The binder covers a broad surface of adenylate kinase from the Terrabacteria group, where several helices and the loops between them present nonpolar patches among many charged side chains. The enzyme transfers a phosphoryl group between adenine nucleotides.

Target sequence: MNLLLYGAPGSGKGTQANMLRSHFGIPHIATGDMLRAEIQAGTDLGRQAQPILAAGKYVSDDIMIGIVRHRLGEPDCAPGFIMDGFPRTVPQAEALDGLMTELGKRFDRVIYLQVPVEELLHRLSGRLVCPACQRTYPPVTTACEADGSPLVQREDDKPEAVRPRIEIYLEKTVPVLDHYRGGGLVSEIDGRGTIEDISRQVLAAANVRVVKRQTS

Starting binder, a 64-residue minibinder: PIEIEDLTEDERYYFRDNLEEIMGGYMLSPPPNEEKMSEEEKERYEELLRRAYVYWQWYYEQQQ

Here is the predicted structure of the unmutated complex.
């Protein structure tokens, strides 16, 4: 079971990734974790990436696809995996398609958690933080449950700071989703509602049989 | 070199809450409006990423 997972900040993507990992017994692969593991291990790719990141530059597609190749070659990926945070561009998606073909693998589904921008703004800009312990709380909470401190809203959580982050994510993600829509792989999940409702839709999408593609 | 102590409280909070989006997203592709950015805007963006990288290394050192 090989899955791609997409969702804007505040969409609940992390919750669904954890559910999918537990349900299928497959690793959740985040790009930050892959990149850090290569750097920490001092691999050739990690040593190439580290000075680029330290200089505030972005890592080339060749380096990133090599890091993904190393990760997908690990034994824990044999039954499948959940890819999160990569690809983020159409050239990266094309390179990943080539890598998957080379490995004799394919993606079974691309799961996209859709939440309206105004609801994402509400989820992200409404949260409160304890200034003492840095725990976050929903907007109905009046004081920190651990220490009783009055809760505050950070400037980065106000709508004018949050909206650009969501819009940048959507702008970058739409072309990548269109790439996979061309293959009929995208399941668009209504991310409104309870965690249980969303998880039910996600599991149903992940279990879609590809019989039409195999028998045609 | 930039040290963790050089980061403001607001930067550390922002990086903590947005770490995966910054390191997994912004480090993998140019910004969408790069061709329209002034040299000053590019420099500020690169400085933000250098500071985020310092936070990222420090954060994962605490996990070991």
């Amino acid at each position: 079971m090989n899955l791609l997972l997409y969702g804007a900040p505040g969409s609940g993507k992390g919750t669904q990734a954890n559910m999918l990992r537990s349900h299928f017994g497959i690793p959740h692969i985040a790009t930050g974790d892959m990149l850090r593991a290569e750097i920490q291990a001092g691999t050739d790719l990690g040593r190439q990436a580290q000075p680029i990141l330290a200089a505030g530059k972005y890592v080339s597609d060749d380096i990133m696809i090599g890091i993904v190749r190393h990760r997908l070659g690990e034994p824990d990926c044999a039954p499948g995996f959940i890819m999160d945070g990569f690809p983020r561009t159409v050239p990266q998606a094309e390179a990943l398609d080539g890598l998957m073909t080379e490995l004799g693998k394919r993606f079974d589904r691309v799961i996209y958690l859709q939440v309206p921008v105004e609801e994402l703004l509400h989820r992200l800009s409404g949260r409160l933080v304890c200034p003492a312990c840095q725990r976050t709380y929903p907007p109905v909470t009046t004081a920190c449950e651990a220490d009783g401190s009055p809760l505050v809203q950070r400037e980065d959580d106000k709508p004018e700071a949050v909206r650009p982050r969501i819009e940048i994510y959507l702008e970058k993600t739409v072309p990548v989703l269109d790439h996979y829509r061309g293959g009929g792989l995208v399941s668009e999940i209504d991310g409104r509602g309870t965690i249980e409702d969303i998880s039910r839709q996600v599991l149903a999408a992940a279990n879609v049989r590809v019989v039409k593609r195999q028998t045609s | 070199p930039i040290e963790i102590e050089d980061l403001t409280e607001d930067e550390r909070y922002y990086f903590r809450d947005n770490l995966e989006e910054i390191m997994g997203g912004y480090m993998l592709s140019p910004p969408p409006n790069e061709e329209k950015m002034s040299e000053e805007e590019k420099e500020r963006y690169e400085e933000l990423l250098r500071r985020a990288y310092v936070y990222w290394q420090w954060y994962y050192e605490q996990q070991q």

The binder's first helix lies by target R88, R127 and Q134, the loop after it reaches target T31, M64 and K172, and its second helix runs along target R36, L53 and K57. Each candidate alters the incumbent, the best binder so far, and is compared with it. All structures here are models, and every effect on binding comes from computation rather than experiment.

We begin with R16V and S29N, which together lower predicted affinity. In the incumbent, R16 on the first helix hydrogen-bonds to the backbone of target Q134, and S29 in the loop to target K172. Valine cannot make the former bond, and asparagine may not fit the latter, but the candidate cannot be placed reliably and neither change is isolated.

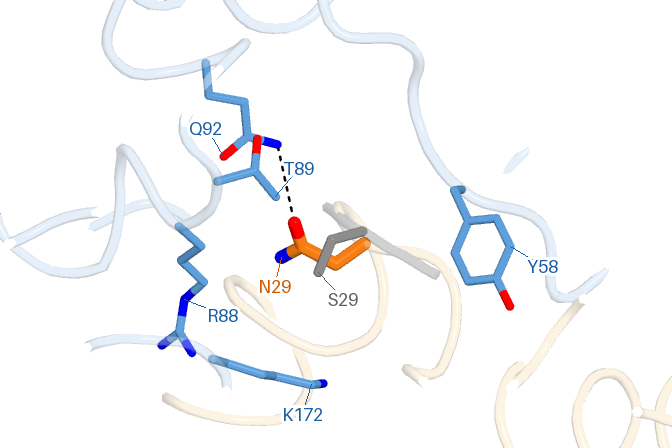
S29N with target Y58, R88, Q92 and K172, showing the old side chain in gray, the new in orange and target residues in blue. The close-ups each come from a single predicted structure, whose polar contacts are dashed; a bond that most other predictions lack is treated as absent in the text.

Y53M, on the second helix, is predicted to destabilize the complex. The tyrosine rests against target L53 and A54 and hydrogen-bonds to target Q50. Methionine offers neither a ring nor a hydroxyl, though its modelled position is too uncertain to tell which loss matters.

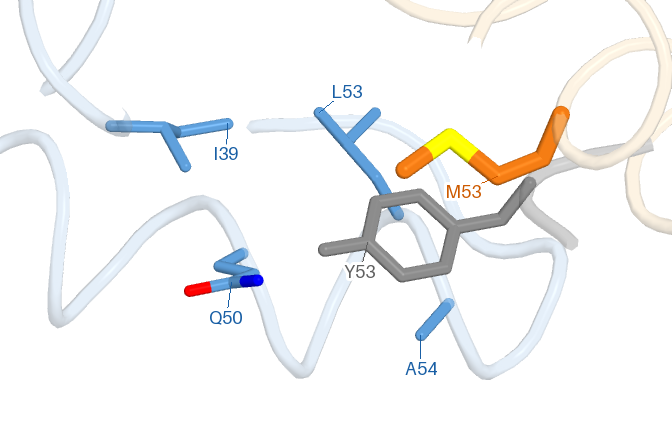
Y53M with target I39, Q50, L53 and A54.

At the same position, Y53W is predicted to be tolerated. Tryptophan gives up the bond to target Q50, but still covers L53 and A54 and reaches I39, while contacts elsewhere come and go. A large aromatic face may matter more than the hydrogen bond. A tie does not displace the incumbent, so tyrosine stays.

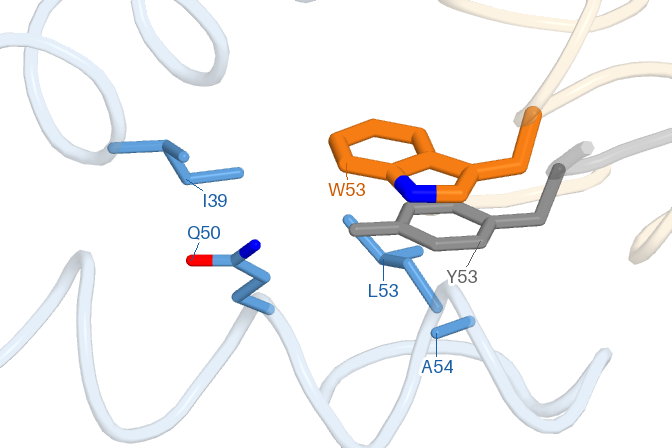
Y53W with target I39, Q50, L53 and A54.

E20Q leaves predicted affinity about the same. Both side chains only graze target A30 from the first helix, so removing the charge disturbs little.

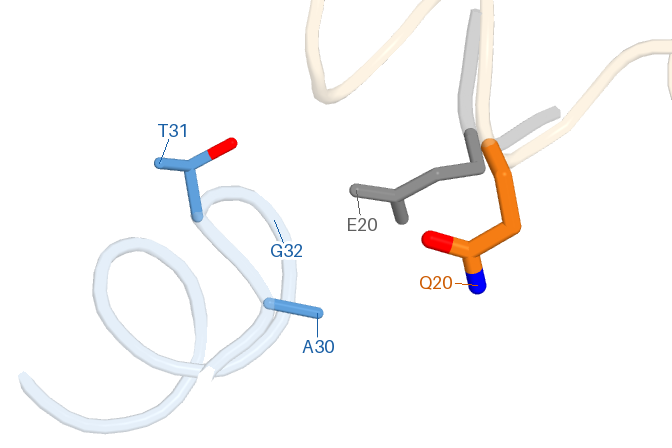
E20Q with target A30, T31 and G32.

The loop change P32N is expected to have little effect on affinity. Proline lies against target I168, E171 and K172, whereas asparagine retains only K172. The wider contact appears dispensable.

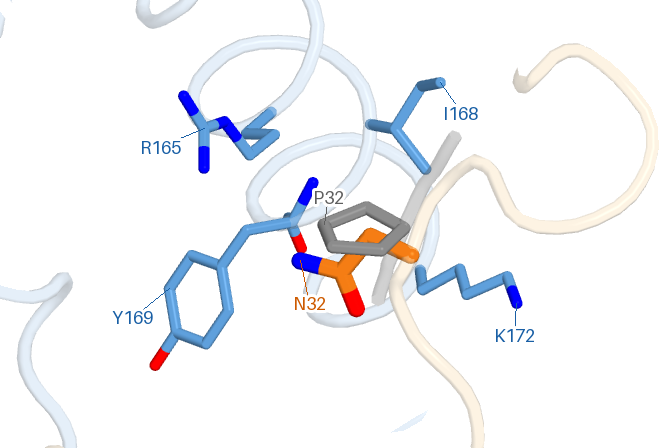
P32N with target R165, I168, Y169 and K172, the old binder overlaid on the new pose.

P30D with Y53H is predicted to be severely damaging, and no trustworthy arrangement of the complex emerges. The incumbent's P30 leans on target Y58. Aspartate replaces that rigid, nonpolar ring with a charge, while histidine offers target L53 and A54 a smaller, more polar ring than tyrosine. Either could be responsible.

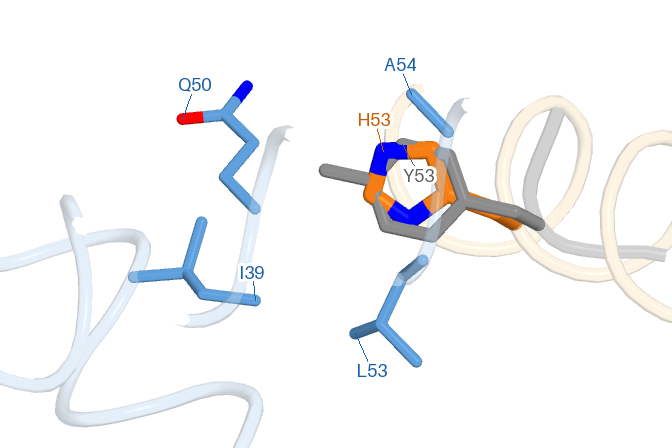
Y53H with target I39, Q50, L53 and A54.

With D10N, predicted affinity hardly moves. Neither side chain keeps a steady contact with the target from this early position in the first helix.

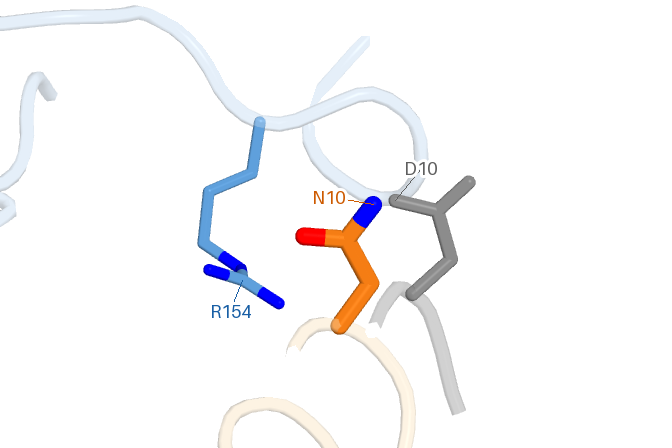
D10N with target R154.

D17I and G24S, both on the first helix, are predicted to be neutral together. Isoleucine turns a salt bridge with target R127 into a packing contact. Serine loses the glycine's backbone hydrogen bond to target R88 and only brushes T31, G85 and R88, and binder E21 loses its salt bridge to R88 too. The contacts do not explain why these losses cost so little.

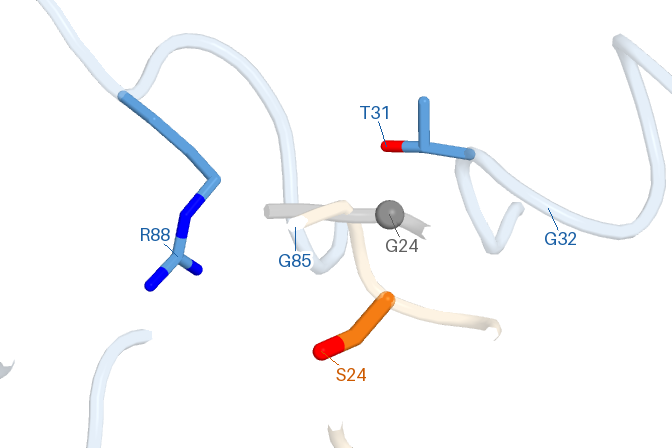
G24S with target T31, G32, G85 and R88.

D10E is also predicted to be tolerated. The longer acid just reaches target R154, but forms no salt bridge.

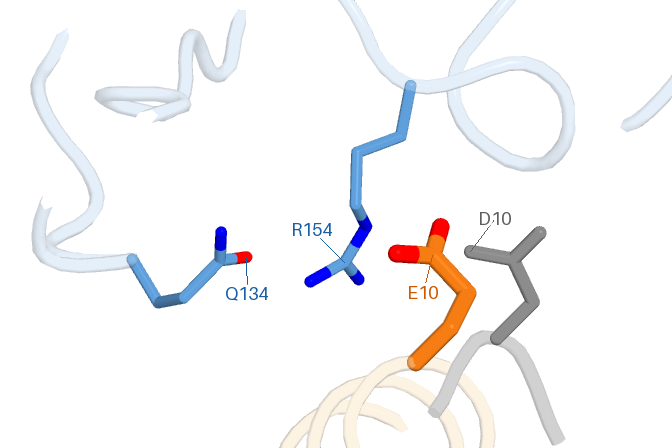
D10E with target Q134 and R154.

L28I, in the loop, is expected to enhance affinity greatly. Like leucine, isoleucine packs against target T31 and M64 and hydrogen-bonds through its backbone to Q92, but it also meets R88. Elsewhere, binder E46 gains contact with target G56. The two side chains are isomers, so the likely advantage is shape: branching nearer the backbone may fit this pocket better and steady the loop. This candidate becomes the incumbent.

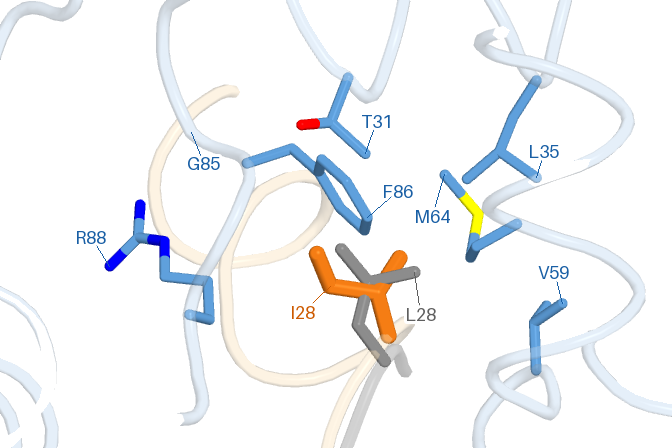
L28I with target T31, M64, F86 and R88.

Combining Y13L with Y53W leaves predicted affinity essentially unchanged. In this incumbent, Y13 on the first helix touches target V129, Q134, T136 and R154 and bonds to the Q134 backbone; leucine keeps only the packing on Q134. Tryptophan again trades the Q50 hydrogen bond for contact with target I39, and binder D17 gains a salt bridge to target R154. The gains may offset the losses.

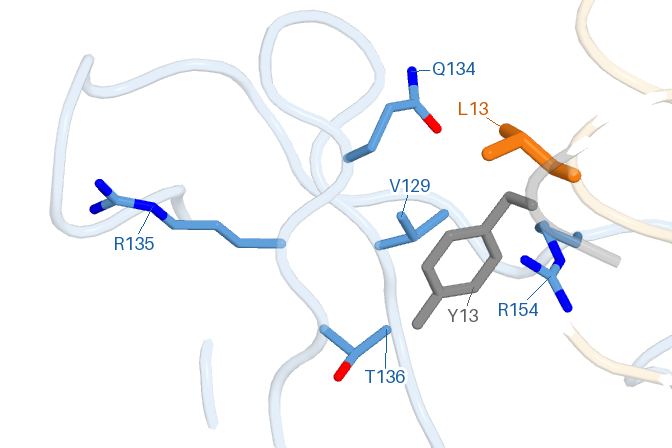
Y13L with target V129, Q134, T136 and R154.

G24D and G25L, at the end of the first helix, are together predicted to stabilize the complex. Where glycine offered a backbone bond to target R88, aspartate forms a salt bridge with it, hydrogen-bonds to T31 and packs against G85, despite the like charge of target D84 nearby. Position 25 previously only skimmed target R88 and K172; as leucine it packs against R88 and Y169 and bonds through its backbone to K172. Binder E21 also gains a salt bridge to target R165. The new side chains seem to fill space the glycines left empty, though their shares cannot be separated. Both are carried forward.

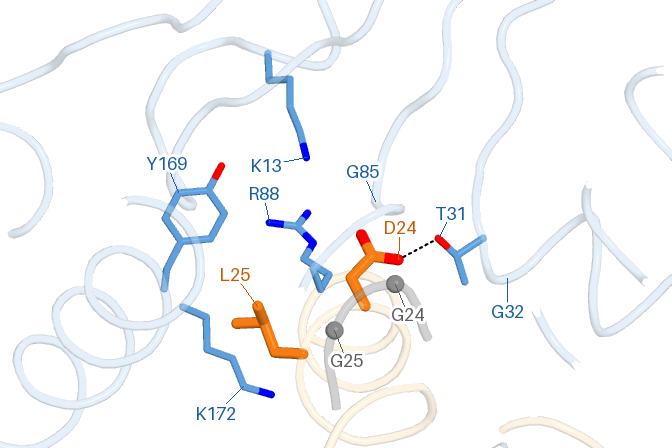
G24D and G25L with target T31, G85, R88, Y169 and K172.

Y13R with E61D makes no appreciable difference to predicted affinity. Y13 now only grazes target Q134 and R154, and arginine packs against R154 at the price of bringing like charges together. Binder position 61, on the second helix, has no lasting target contact with either acid.

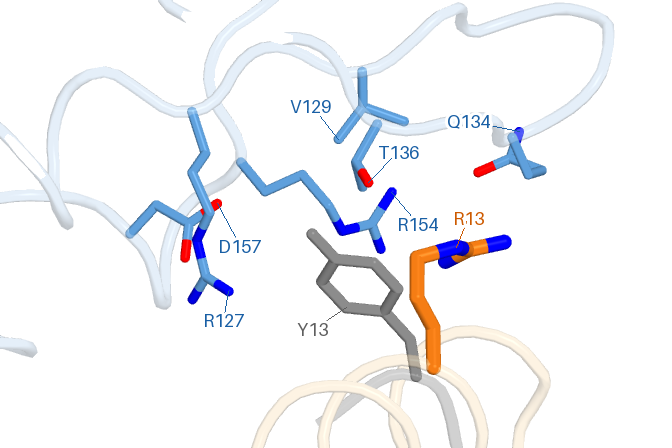
Y13R with target R127, Q134, R154 and D157.

Predicted affinity is lower for Y13D with D24L. Aspartate at 13 has no steady contact. Leucine at 24 still lies against target G85 and R88 but cannot form the salt bridge or the bond to T31, and binder E21, L25 and Y26 each lose a contact. Since position 13 has accepted other side chains, the polar losses at 24 are the likelier cause, although this pair cannot prove it.

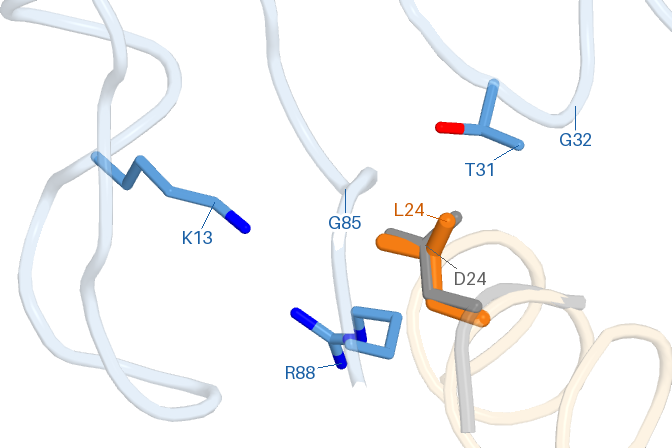
D24L with target K13, T31, G85 and R88.

I28L with W56E is expected to reduce affinity sharply. Restoring leucine gives up the packing against target F86 and R88 that isoleucine makes in this incumbent. On the second helix, W56 spans target L35, R36, I39 and L53, whereas glutamate touches only R36, forming a salt bridge. Binder D24 and L25 also lose packing. The earlier isoleucine result suggests that the reversal contributes, so the cost of removing tryptophan remains uncertain.

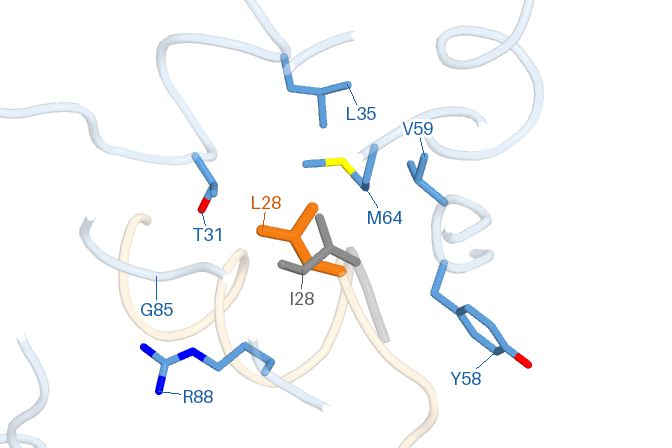
I28L with target T31, M64, G85 and R88.

Y14L and P32E are jointly predicted to be damaging. Leucine, on the first helix, preserves the tyrosine's contact with target D156. Glutamate loses the proline's contact with target I168 and sits close to target E171, while binder Y26 and W56 also lose packing. Asparagine was tolerated at 32 without touching I168, so charge repulsion is a plausible cause, though Y14L may contribute.

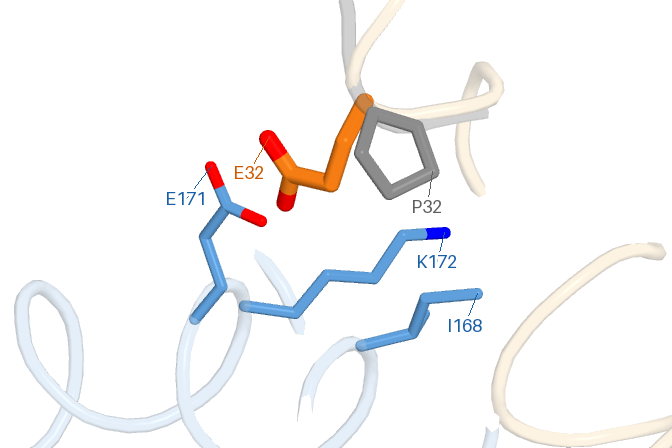
P32E with target I168, E171 and K172.

For E46L with Y60Q, both on the second helix, predicted affinity is much lower. E46 packs against target G56 and K57 and forms a salt bridge with the lysine; leucine only brushes target A55 and G56. Glutamine at 60 keeps the contact with target R36, and binder W56 slips off target L53. The broken salt bridge is the most visible loss, but it is not tested alone.

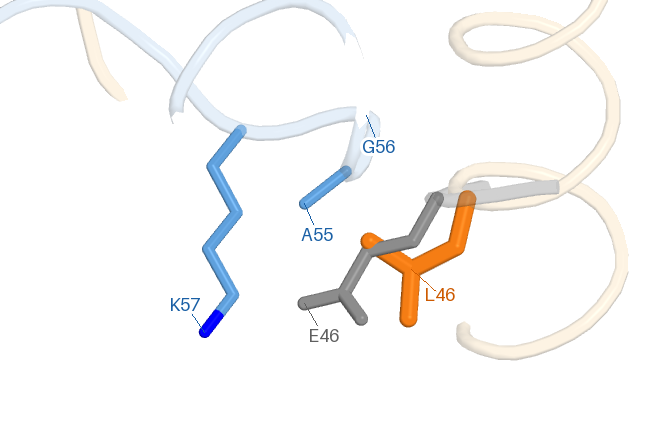
E46L with target A55, G56 and K57.

Y13R by itself is predicted to be tolerated. In place of the tyrosine's glancing contacts, arginine packs against target R154 and forms a salt bridge with D156. Repulsion from R154 and the loss of contact between binder W56 and target L53 may cancel that gain, and the incumbent stays.

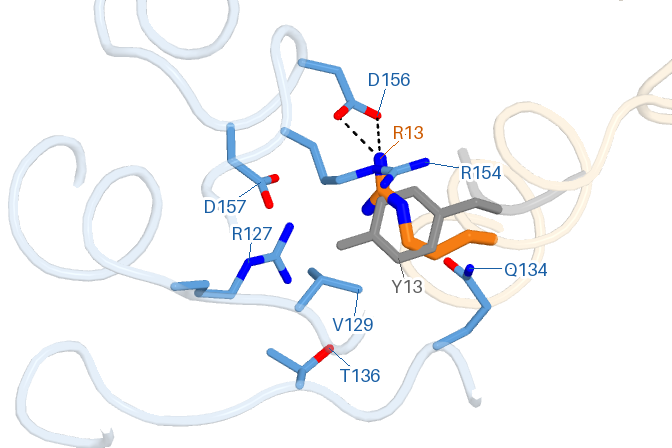
Y13R with target Q134, R154, D156 and D157.

The best design overall therefore carries G24D, G25L and L28I. Its interface is modelled with confidence, and its predicted affinity is far higher than that of the starting binder.

Final binder: PIEIEDLTEDERYYFRDNLEEIMDLYMISPPPNEEKMSEEEKERYEELLRRAYVYWQWYYEQQQ

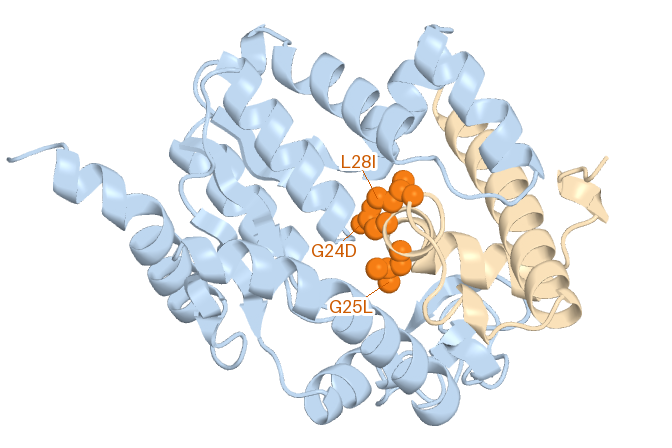
The whole final complex, with the target in pale blue, the binder in pale orange and the side chains that differ from the start as orange spheres.

What does this target want? The predictions favor a close fit around target R88, made by the end of the binder's first helix and the loop beyond. The clearest preference is isoleucine over leucine at binder position 28, against target T31, M64, F86 and R88. Next comes the pairing of aspartate at 24, which engages target R88 and T31, with leucine at 25, which covers target R88 and Y169.

On the second helix, the predictions favor tyrosine or tryptophan at 53, over target L53 and A54. With less certainty, because the evidence comes from paired changes, they favor keeping binder E46 opposite target K57, W56 on the largely nonpolar patch around target L35 and I39, and R16, S29 and P30 as they are. Binder positions 10, 13, 20 and 61 appear more forgiving. The predictions argue against methionine at 53 and, more tentatively, against a nonpolar side chain at 24 or 46 and an acid at 30, 32 or 56.